Antibody variants against a Methanotrichaceae ATPase

A tryptophan stood out among the arginines and glutamates on a helical face of the target, an ATPase from Methanotrichaceae. The binder was an antibody Fv. All structures and outcomes here came from computational prediction and may not reflect real binding.

Target sequence: MFGVDEVFVERSLEEMEEDMLKLQRESERQKKEAAELLRRSDELRSRSVDLRSADPEAAEEMWQESEELRAESREMVRLSVDSALKAGDIKHRLEIHDQIAAVVDRADEIWKRAVRAGRP

Starting design: VH: EVQLVESGGGLVQPGGSLRLSCAASGFTVSKALMNWVRQAPGKGLEWVGEITKIKNKETTHYAESVKGRFTISRDDSKNSLYLQMNSLKTEDTAVYYCARGGPLYTPSYNQFYGMDPWGQGTTVTVSS VL: DIVMTQTPLSLSVTPGQPASISCKSSQSVELSPGYAFLNWVLQKPGQSPQRLIYESSHRFSGVPDRFSGSGSGTDFTLKISRVEAEDVGVYYCMQDLLGITFGQGTKLEIK

Predicted structure:
Amino acid sequence: MFGVDEVFVERSLEEMEEDMLKLQRESERQKKEAAELLRRSDELRSRSVDLRSADPEAAEEMWQESEELRAESREMVRLSVDSALKAGDIKHRLEIHDQIAAVVDRADEIWKRAVRAGRP
Amino acid sequence: EVQLVESGGGLVQPGGSLRLSCAASGFTVSKALMNWVRQAPGKGLEWVGEITKIKNKETTHYAESVKGRFTISRDDSKNSLYLQMNSLKTEDTAVYYCARGGPLYTPSYNQFYGMDPWGQGTTVTVSS
Amino acid sequence: DIVMTQTPLSLSVTPGQPASISCKSSQSVELSPGYAFLNWVLQKPGQSPQRLIYESSHRFSGVPDRFSGSGSGTDFTLKISRVEAEDVGVYYCMQDLLGITFGQGTKLEIK
Repeated sequence: MFGVDEVFVERSLEEMEEDMLKLQRESERQKKEAAELLRRSDELRSRSVDLRSADPEAAEEMWQESEELRAESREMVRLSVDSALKAGDIKHRLEIHDQIAAVVDRADEIWKRAVRAGRP
Repeated sequence: EVQLVESGGGLVQPGGSLRLSCAASGFTVSKALMNWVRQAPGKGLEWVGEITKIKNKETTHYAESVKGRFTISRDDSKNSLYLQMNSLKTEDTAVYYCARGGPLYTPSYNQFYGMDPWGQGTTVTVSS
Repeated sequence: DIVMTQTPLSLSVTPGQPASISCKSSQSVELSPGYAFLNWVLQKPGQSPQRLIYESSHRFSGVPDRFSGSGSGTDFTLKISRVEAEDVGVYYCMQDLLGITFGQGTKLEIK
């Protein structure tokens, strides 16, 4: 049981850590993309204001595009946070596993000391 | 003049349903980020949800407290926003406001973000 | 969810005196430096809420210049340099980076 479970548990922990790292990288990528979308939105908004008197129809079109980019940026932030939360859940489970393993080891050490003290 | 007017509030029993309406004038609802916000008696403001358009698709988001029970929609032909509330709880008792949020198209270009306008509110009471 | 915490929750001020309201978020509301998704909203007695400040420090048109906002990251402040009778009401900070979350509100009263 423990021999097979130990190998299986070790591989599962490695898979969990890899999944956590992938989610962390995806969260950072999504955050960077959100910031770029926002920057492009601000650029189009500024250009729309500058263009309004000369070409009001083109300025309106630029304004609408800037609003869509800002909405896309907010959605990308949601995806970034979702990825980070999933990574945090995995991290928490890995920490609990480490804490349980430490408790088991301490209990085993205490038992072994008690057994030795009770023997002649 | 830019205005929002809510309607459809009333008294309903727990587990019931109610549909709120928000009529807009002075701007086009389908081109704006629109929100529902509520305020329980004697309490602060609580965001309920939003509807916007991303890549020509309507996208909605909801507060966790109402997710799965409330649905936001809009009707371009009537320039109106709706909140369908199902499986109502006593905790849903509040004044419900609609508000235009996010980036705003305005002639001044100095008033881009935040929530403006807000409607006057419509009262929903969920009680046995 | 990003939790917004306001202090104080109630404030009683003599007319002409300054007021200051703090708002703290549970995580940064800046997407990048200079892009704070932090707003201030006022609800006067018996009225619908109205906008005051966006992007931490920018006043909406029609908001008196005695109102000023500041802060970055997770810590933000609304200041009123000289409180007037018309300023009474409940002030909320609001983040709009990840969904929308309001602070608890700060009730401003005149002594």

Numbering runs sequentially along each chain. Binder residues are marked VH or VL, and unmarked residues belong to the target. Each trial was made on the best design so far, called the template.

1. With F to M at VL position 37 and I to Y at VL position 100, the binder was predicted to grip the target about as tightly as before. VL F37 had rested against L38, while VL I100 had only grazed R74. The variant could not be placed reliably, so its contacts offered no explanation. The starting design remained the template.

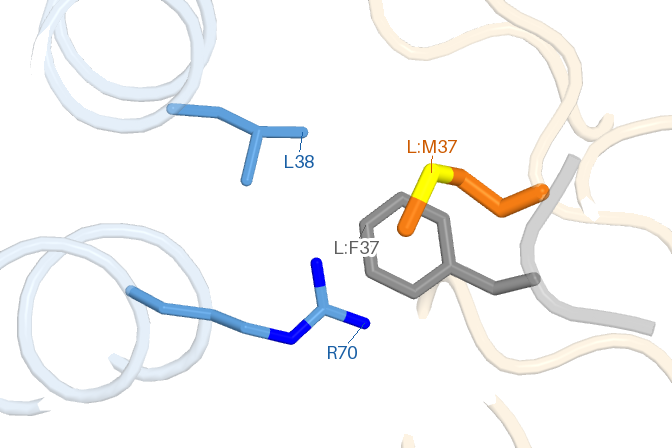
F to M at VL position 37, with the old side chain gray, the new one orange, and target L38 and R70 blue. Throughout, dashed lines are the polar contacts of just the one model drawn; the text counts only contacts that most of the models share.

2. Given E to Q at VH position 50, E to W at VL position 55 and L to Y at VL position 97, predicted binding dropped. VH E50 had formed salt bridges with R74 and R78, VL E55 had brushed R70, and VL L97 had packed against V77. No dependable pose emerged, but removing acids opposite these arginines plausibly cost electrostatic attraction. Nothing was kept.

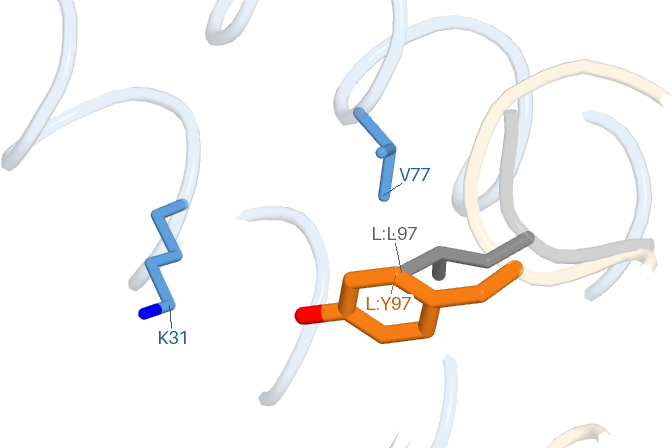
L to Y at VL position 97, overlaid on the earlier pose, with target K31 and V77.

3. T to V at VH position 52, K to H at VH position 55 and P to L at VH position 103 produced tighter predicted binding than the template. VH K55 had lain against E72, with its backbone hydrogen-bonded to E68, whereas the histidine both packed on and hydrogen-bonded to E72. VH V52 only grazed A71, like the threonine. VH P103 had packed against E67 and R70, yet the leucine found no steady partner. Elsewhere, VL F37 gained packing on R74 and VL D96 a salt bridge to R70, so the benefit may have been partly indirect. All three replacements were carried forward.

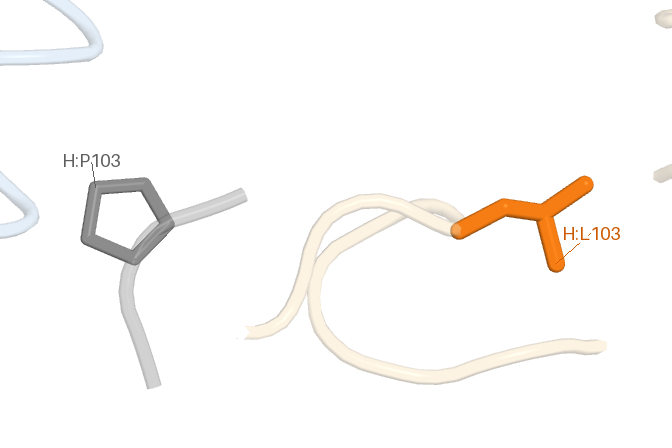
P to L at VH position 103, with the old binder overlaid on the new pose.

4. The replacements H to G at VH position 55 and F to I at VH position 112 greatly boosted predicted affinity. The glycine gave up the contacts with E72, while VH I112 packed against the tryptophan, W63, which the phenylalanine had scarcely reached. Covering that broad ring may have outweighed the loss, or glycine may have relaxed its loop; the trial could not separate the two. Both entered the template.

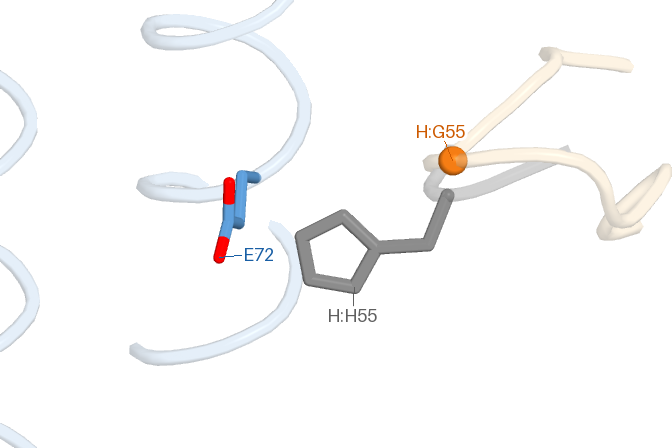
H to G at VH position 55, with target E72.

5. According to the model, L to I at VH position 103 and L to N at VL position 98 likely diminished binding severely. In this template, VH L103 leaned on R45 and hydrogen-bonded through its backbone to W63 and E67, while VL L98 covered R78 and V81. The variant's pose was uncertain. Branching next to the backbone might have disturbed those bonds, and asparagine was probably a poor substitute for nonpolar packing. Neither was retained.

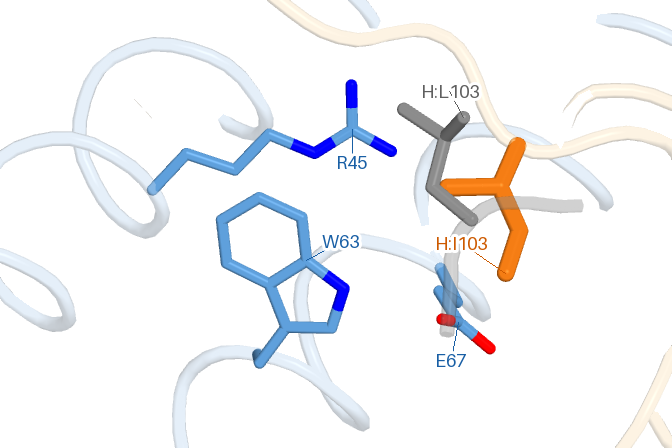
L to I at VH position 103, with target R45, W63 and E67.

6. The form carrying L to Y at VH position 33 and Y to K at VL position 35 was predicted to grip less tightly. VL K35 still packed on L38 and exchanged the tyrosine's hydrogen bond to D42 for a salt bridge. VH Y33, like the leucine, made only glancing contacts. The binder shifted, however: VH I54 slid from E75 toward E67 and E68, VH H61 lost its hydrogen bond to E75, and VH L103 lost its bond to W63. The new charge pair apparently did not compensate, and the template stood.

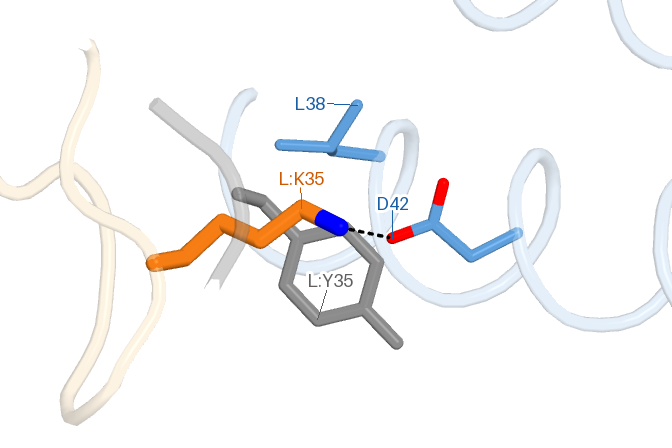
Y to K at VL position 35, with target L38 and D42.

7. With L to D at VH positions 33 and 104 and at VL position 97, computed binding fell steeply. VH L33 had skimmed R74, VH L104 had skimmed W63, and VL L97 had sat against V77. The variant adopted a different pose, pairing VH D33 with R78 and VL D97 with target K31, while VH D104 had no lasting contact. The acids seemed to find basic partners at the expense of the original fit, and none was kept.

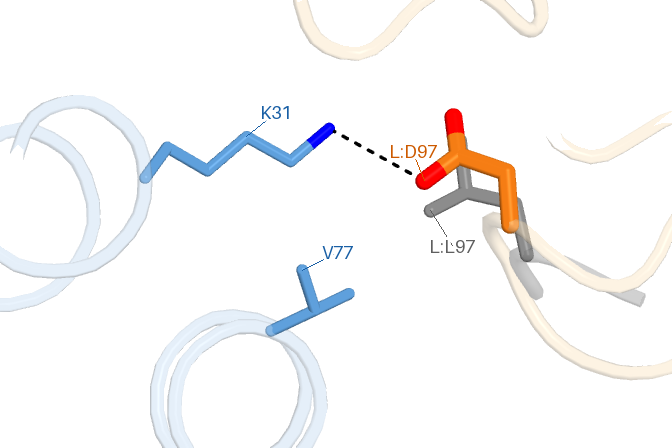
L to D at VL position 97, with the old binder overlaid on the new pose beside target K31 and V77.

8. L to F at VH position 33, E to V at VH position 50 and L to I at VH position 104 produced far looser modelled binding than the template. Both leucines had been marginal contacts, whereas VH E50 had paired with R74. No trustworthy pose was obtained. As in trial 2, losing that acid was a reasonable suspect, though it was never replaced alone. The template was unchanged.

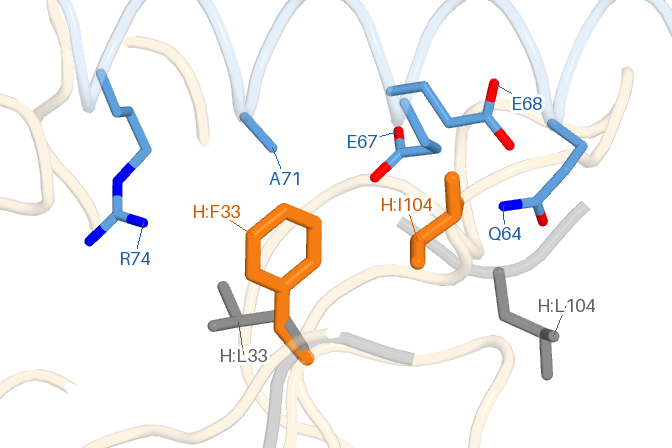
L to F at VH position 33 and L to I at VH position 104, overlaid on the earlier pose, with target Q64, E67, E68, A71 and R74.

9. The replacements F to R at VL position 37 and L to Q at VL position 98 badly compromised predicted affinity. VL F37 had nestled among L38, R70 and R74, and VL L98 against R78 and V81. The new arrangement was unresolved, but an arginine could have been repelled by R70 and R74, and glutamine offered less nonpolar surface. Both were discarded.

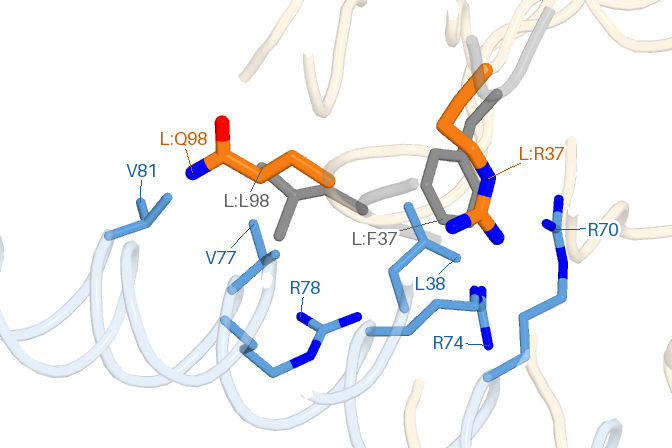
F to R at VL position 37 and L to Q at VL position 98, overlaid on the earlier pose, with target L38, R70, R74, V77, R78 and V81.

10. By the model's account, P to S at VH position 107 and F to H at VL position 37 likely weakened binding greatly. VH P107 had hardly touched R52, but may have stiffened CDR-H3. Histidine may have been too polar for the phenylalanine's seat against L38, R70 and R74. Without a reliable pose, both ideas stayed tentative. Neither replacement went forward.

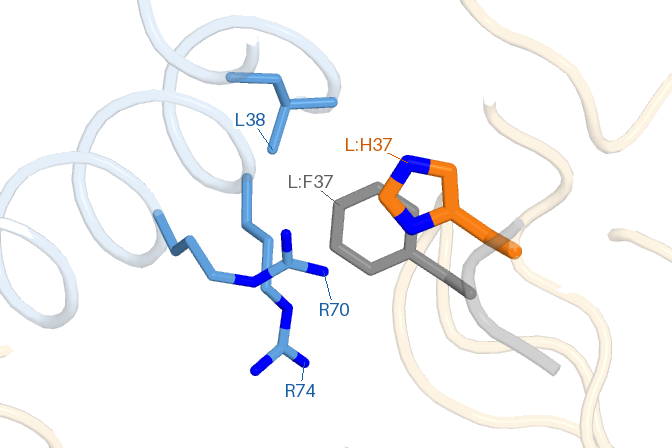
F to H at VL position 37, with target L38, R70 and R74.

11. The binder with I to L at VH position 112 and G to E at VL position 99 was expected to grip far less tightly. VH L112 packed on R52 instead of W63. VL G99 had hydrogen-bonded through its backbone to R74, whereas the glutamate paired with R78. VH E50 also reached R78 and VH Y113 bonded to E60, but VH Y105 left W63 and VH L103 lost its backbone bonds to W63 and E67. The added polar contacts seemingly could not offset a looser hold on the tryptophan. The template stayed.

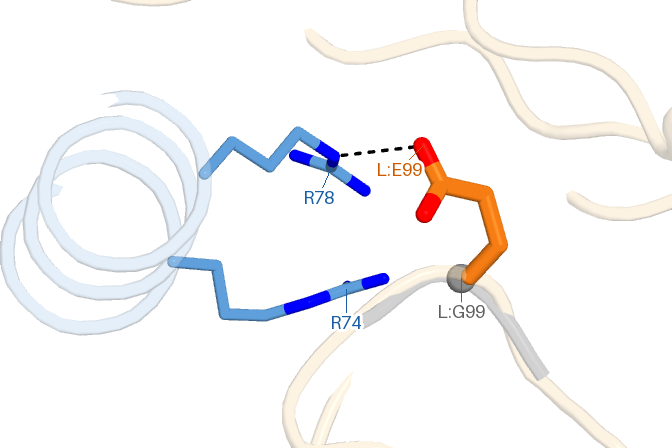
G to E at VL position 99, with target R74 and R78.

12. Given I to Y at VH position 112 and S to L at VL position 32, predicted binding rose. VH Y112 kept the isoleucine's contact with W63 and extended to V49 and R52. Where VL S32 had merely brushed A35, the leucine packed against A35, L38 and R39. Both larger side chains probably buried more surface, and either could have supplied the gain. This variant became the template.

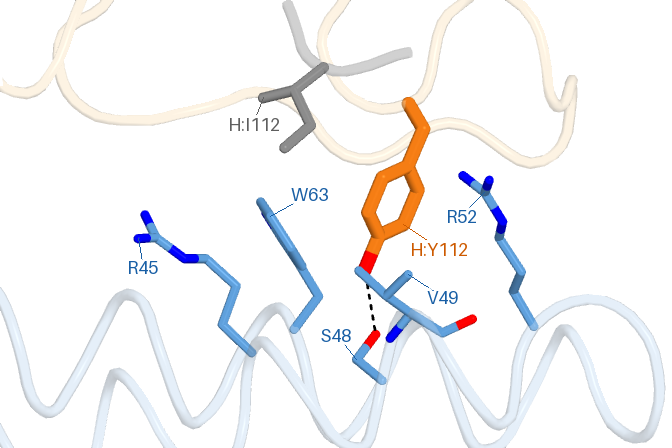
I to Y at VH position 112, with target R45, S48, V49, R52 and W63.

13. K to L at VH position 31, Y to W at VH position 113 and D to Q at VL position 96 produced much looser predicted binding than the template. VH K31 had bonded to Q64 through its backbone, VH Y113 had packed on W63, and VL D96 had made a salt bridge to R70 and a backbone hydrogen bond to R74. The variant's placement was doubtful. Neutral glutamine could not preserve the salt bridge, and the bulkier ring may have crowded W63. All three were dropped.

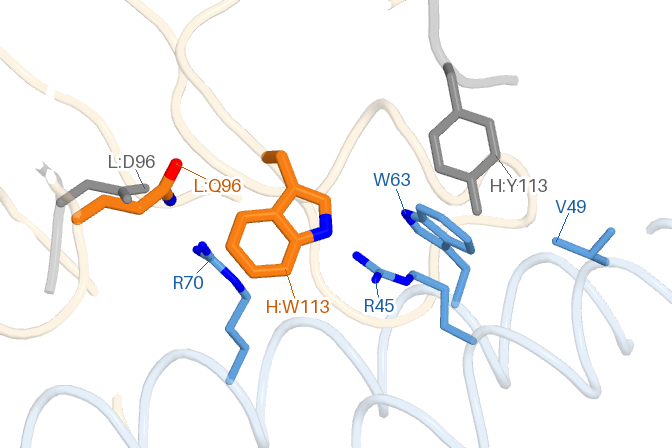
D to Q at VL position 96 and Y to W at VH position 113, overlaid on the earlier pose, with target R45, V49, W63 and R70.

14. The replacements Y to Q at VH position 105 and L to V at VL position 97 sharply reduced computed affinity. VH Y105 had lain across A59, E60 and W63 and hydrogen-bonded to the backbone of P56, whereas the glutamine only grazed R45. VL V97 just brushed R74 and V77, losing the leucine's packing. The pose shifted, and although VH E50 gained a salt bridge to R78, VH K31 let go of Q64 and VH L103 of W63. The smaller side chains probably left the interface underfilled, and neither was adopted.

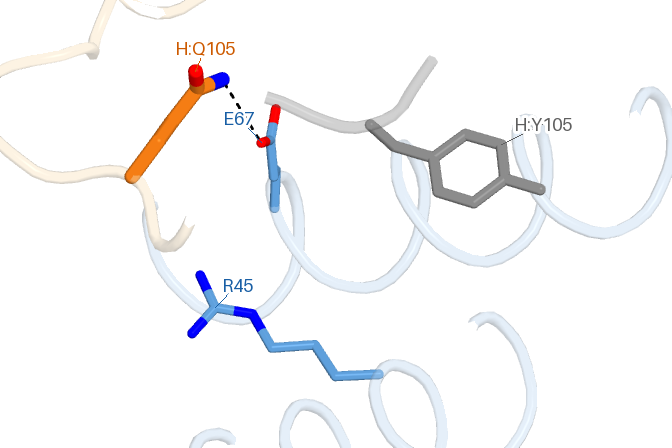
Y to Q at VH position 105, with the old binder overlaid on the new pose beside target R45 and E67.

The best design overall came from trial 12. It differed from the start by VH V52, G55, L103 and Y112 and VL L32, and was predicted to bind far better, with a confidently modelled interface.

Final design: VH: EVQLVESGGGLVQPGGSLRLSCAASGFTVSKALMNWVRQAPGKGLEWVGEIVKIGNKETTHYAESVKGRFTISRDDSKNSLYLQMNSLKTEDTAVYYCARGGLLYTPSYNQYYGMDPWGQGTTVTVSS VL: DIVMTQTPLSLSVTPGQPASISCKSSQSVELLPGYAFLNWVLQKPGQSPQRLIYESSHRFSGVPDRFSGSGSGTDFTLKISRVEAEDVGVYYCMQDLLGITFGQGTKLEIK

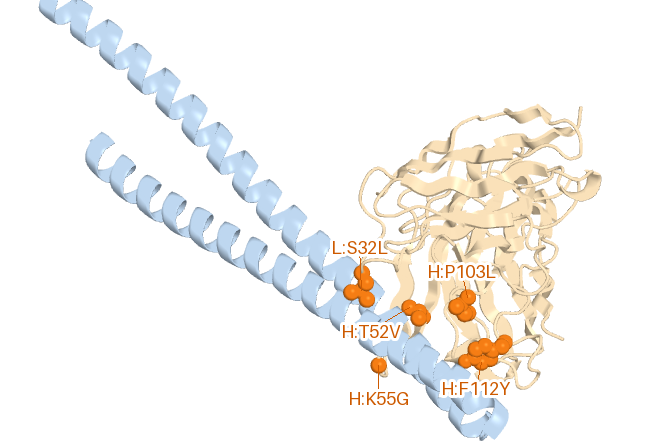
The final complex, with the target pale blue, the binder pale orange, and side chains that differ from the start as orange spheres.

Although replacements were always tested in groups, the predictions favored a consistent arrangement. Around W63 they preferred VH L103 with tyrosines at VH positions 105, 112 and 113. Opposite R74 and R70 they favored the acids VH E50 and VL D96, while VH H61 hydrogen-bonded to E75 and R78, and VH I54, followed by a glycine, packed nearby. Over A35, L38, V77 and V81 they favored nonpolar cover from leucines at VL positions 31, 32, 97 and 98 and phenylalanine at VL position 37, where methionine seemed tolerable. They disfavored variants that removed those acids, made the main packing residues smaller or more polar, or gained salt bridges while loosening the hold on W63.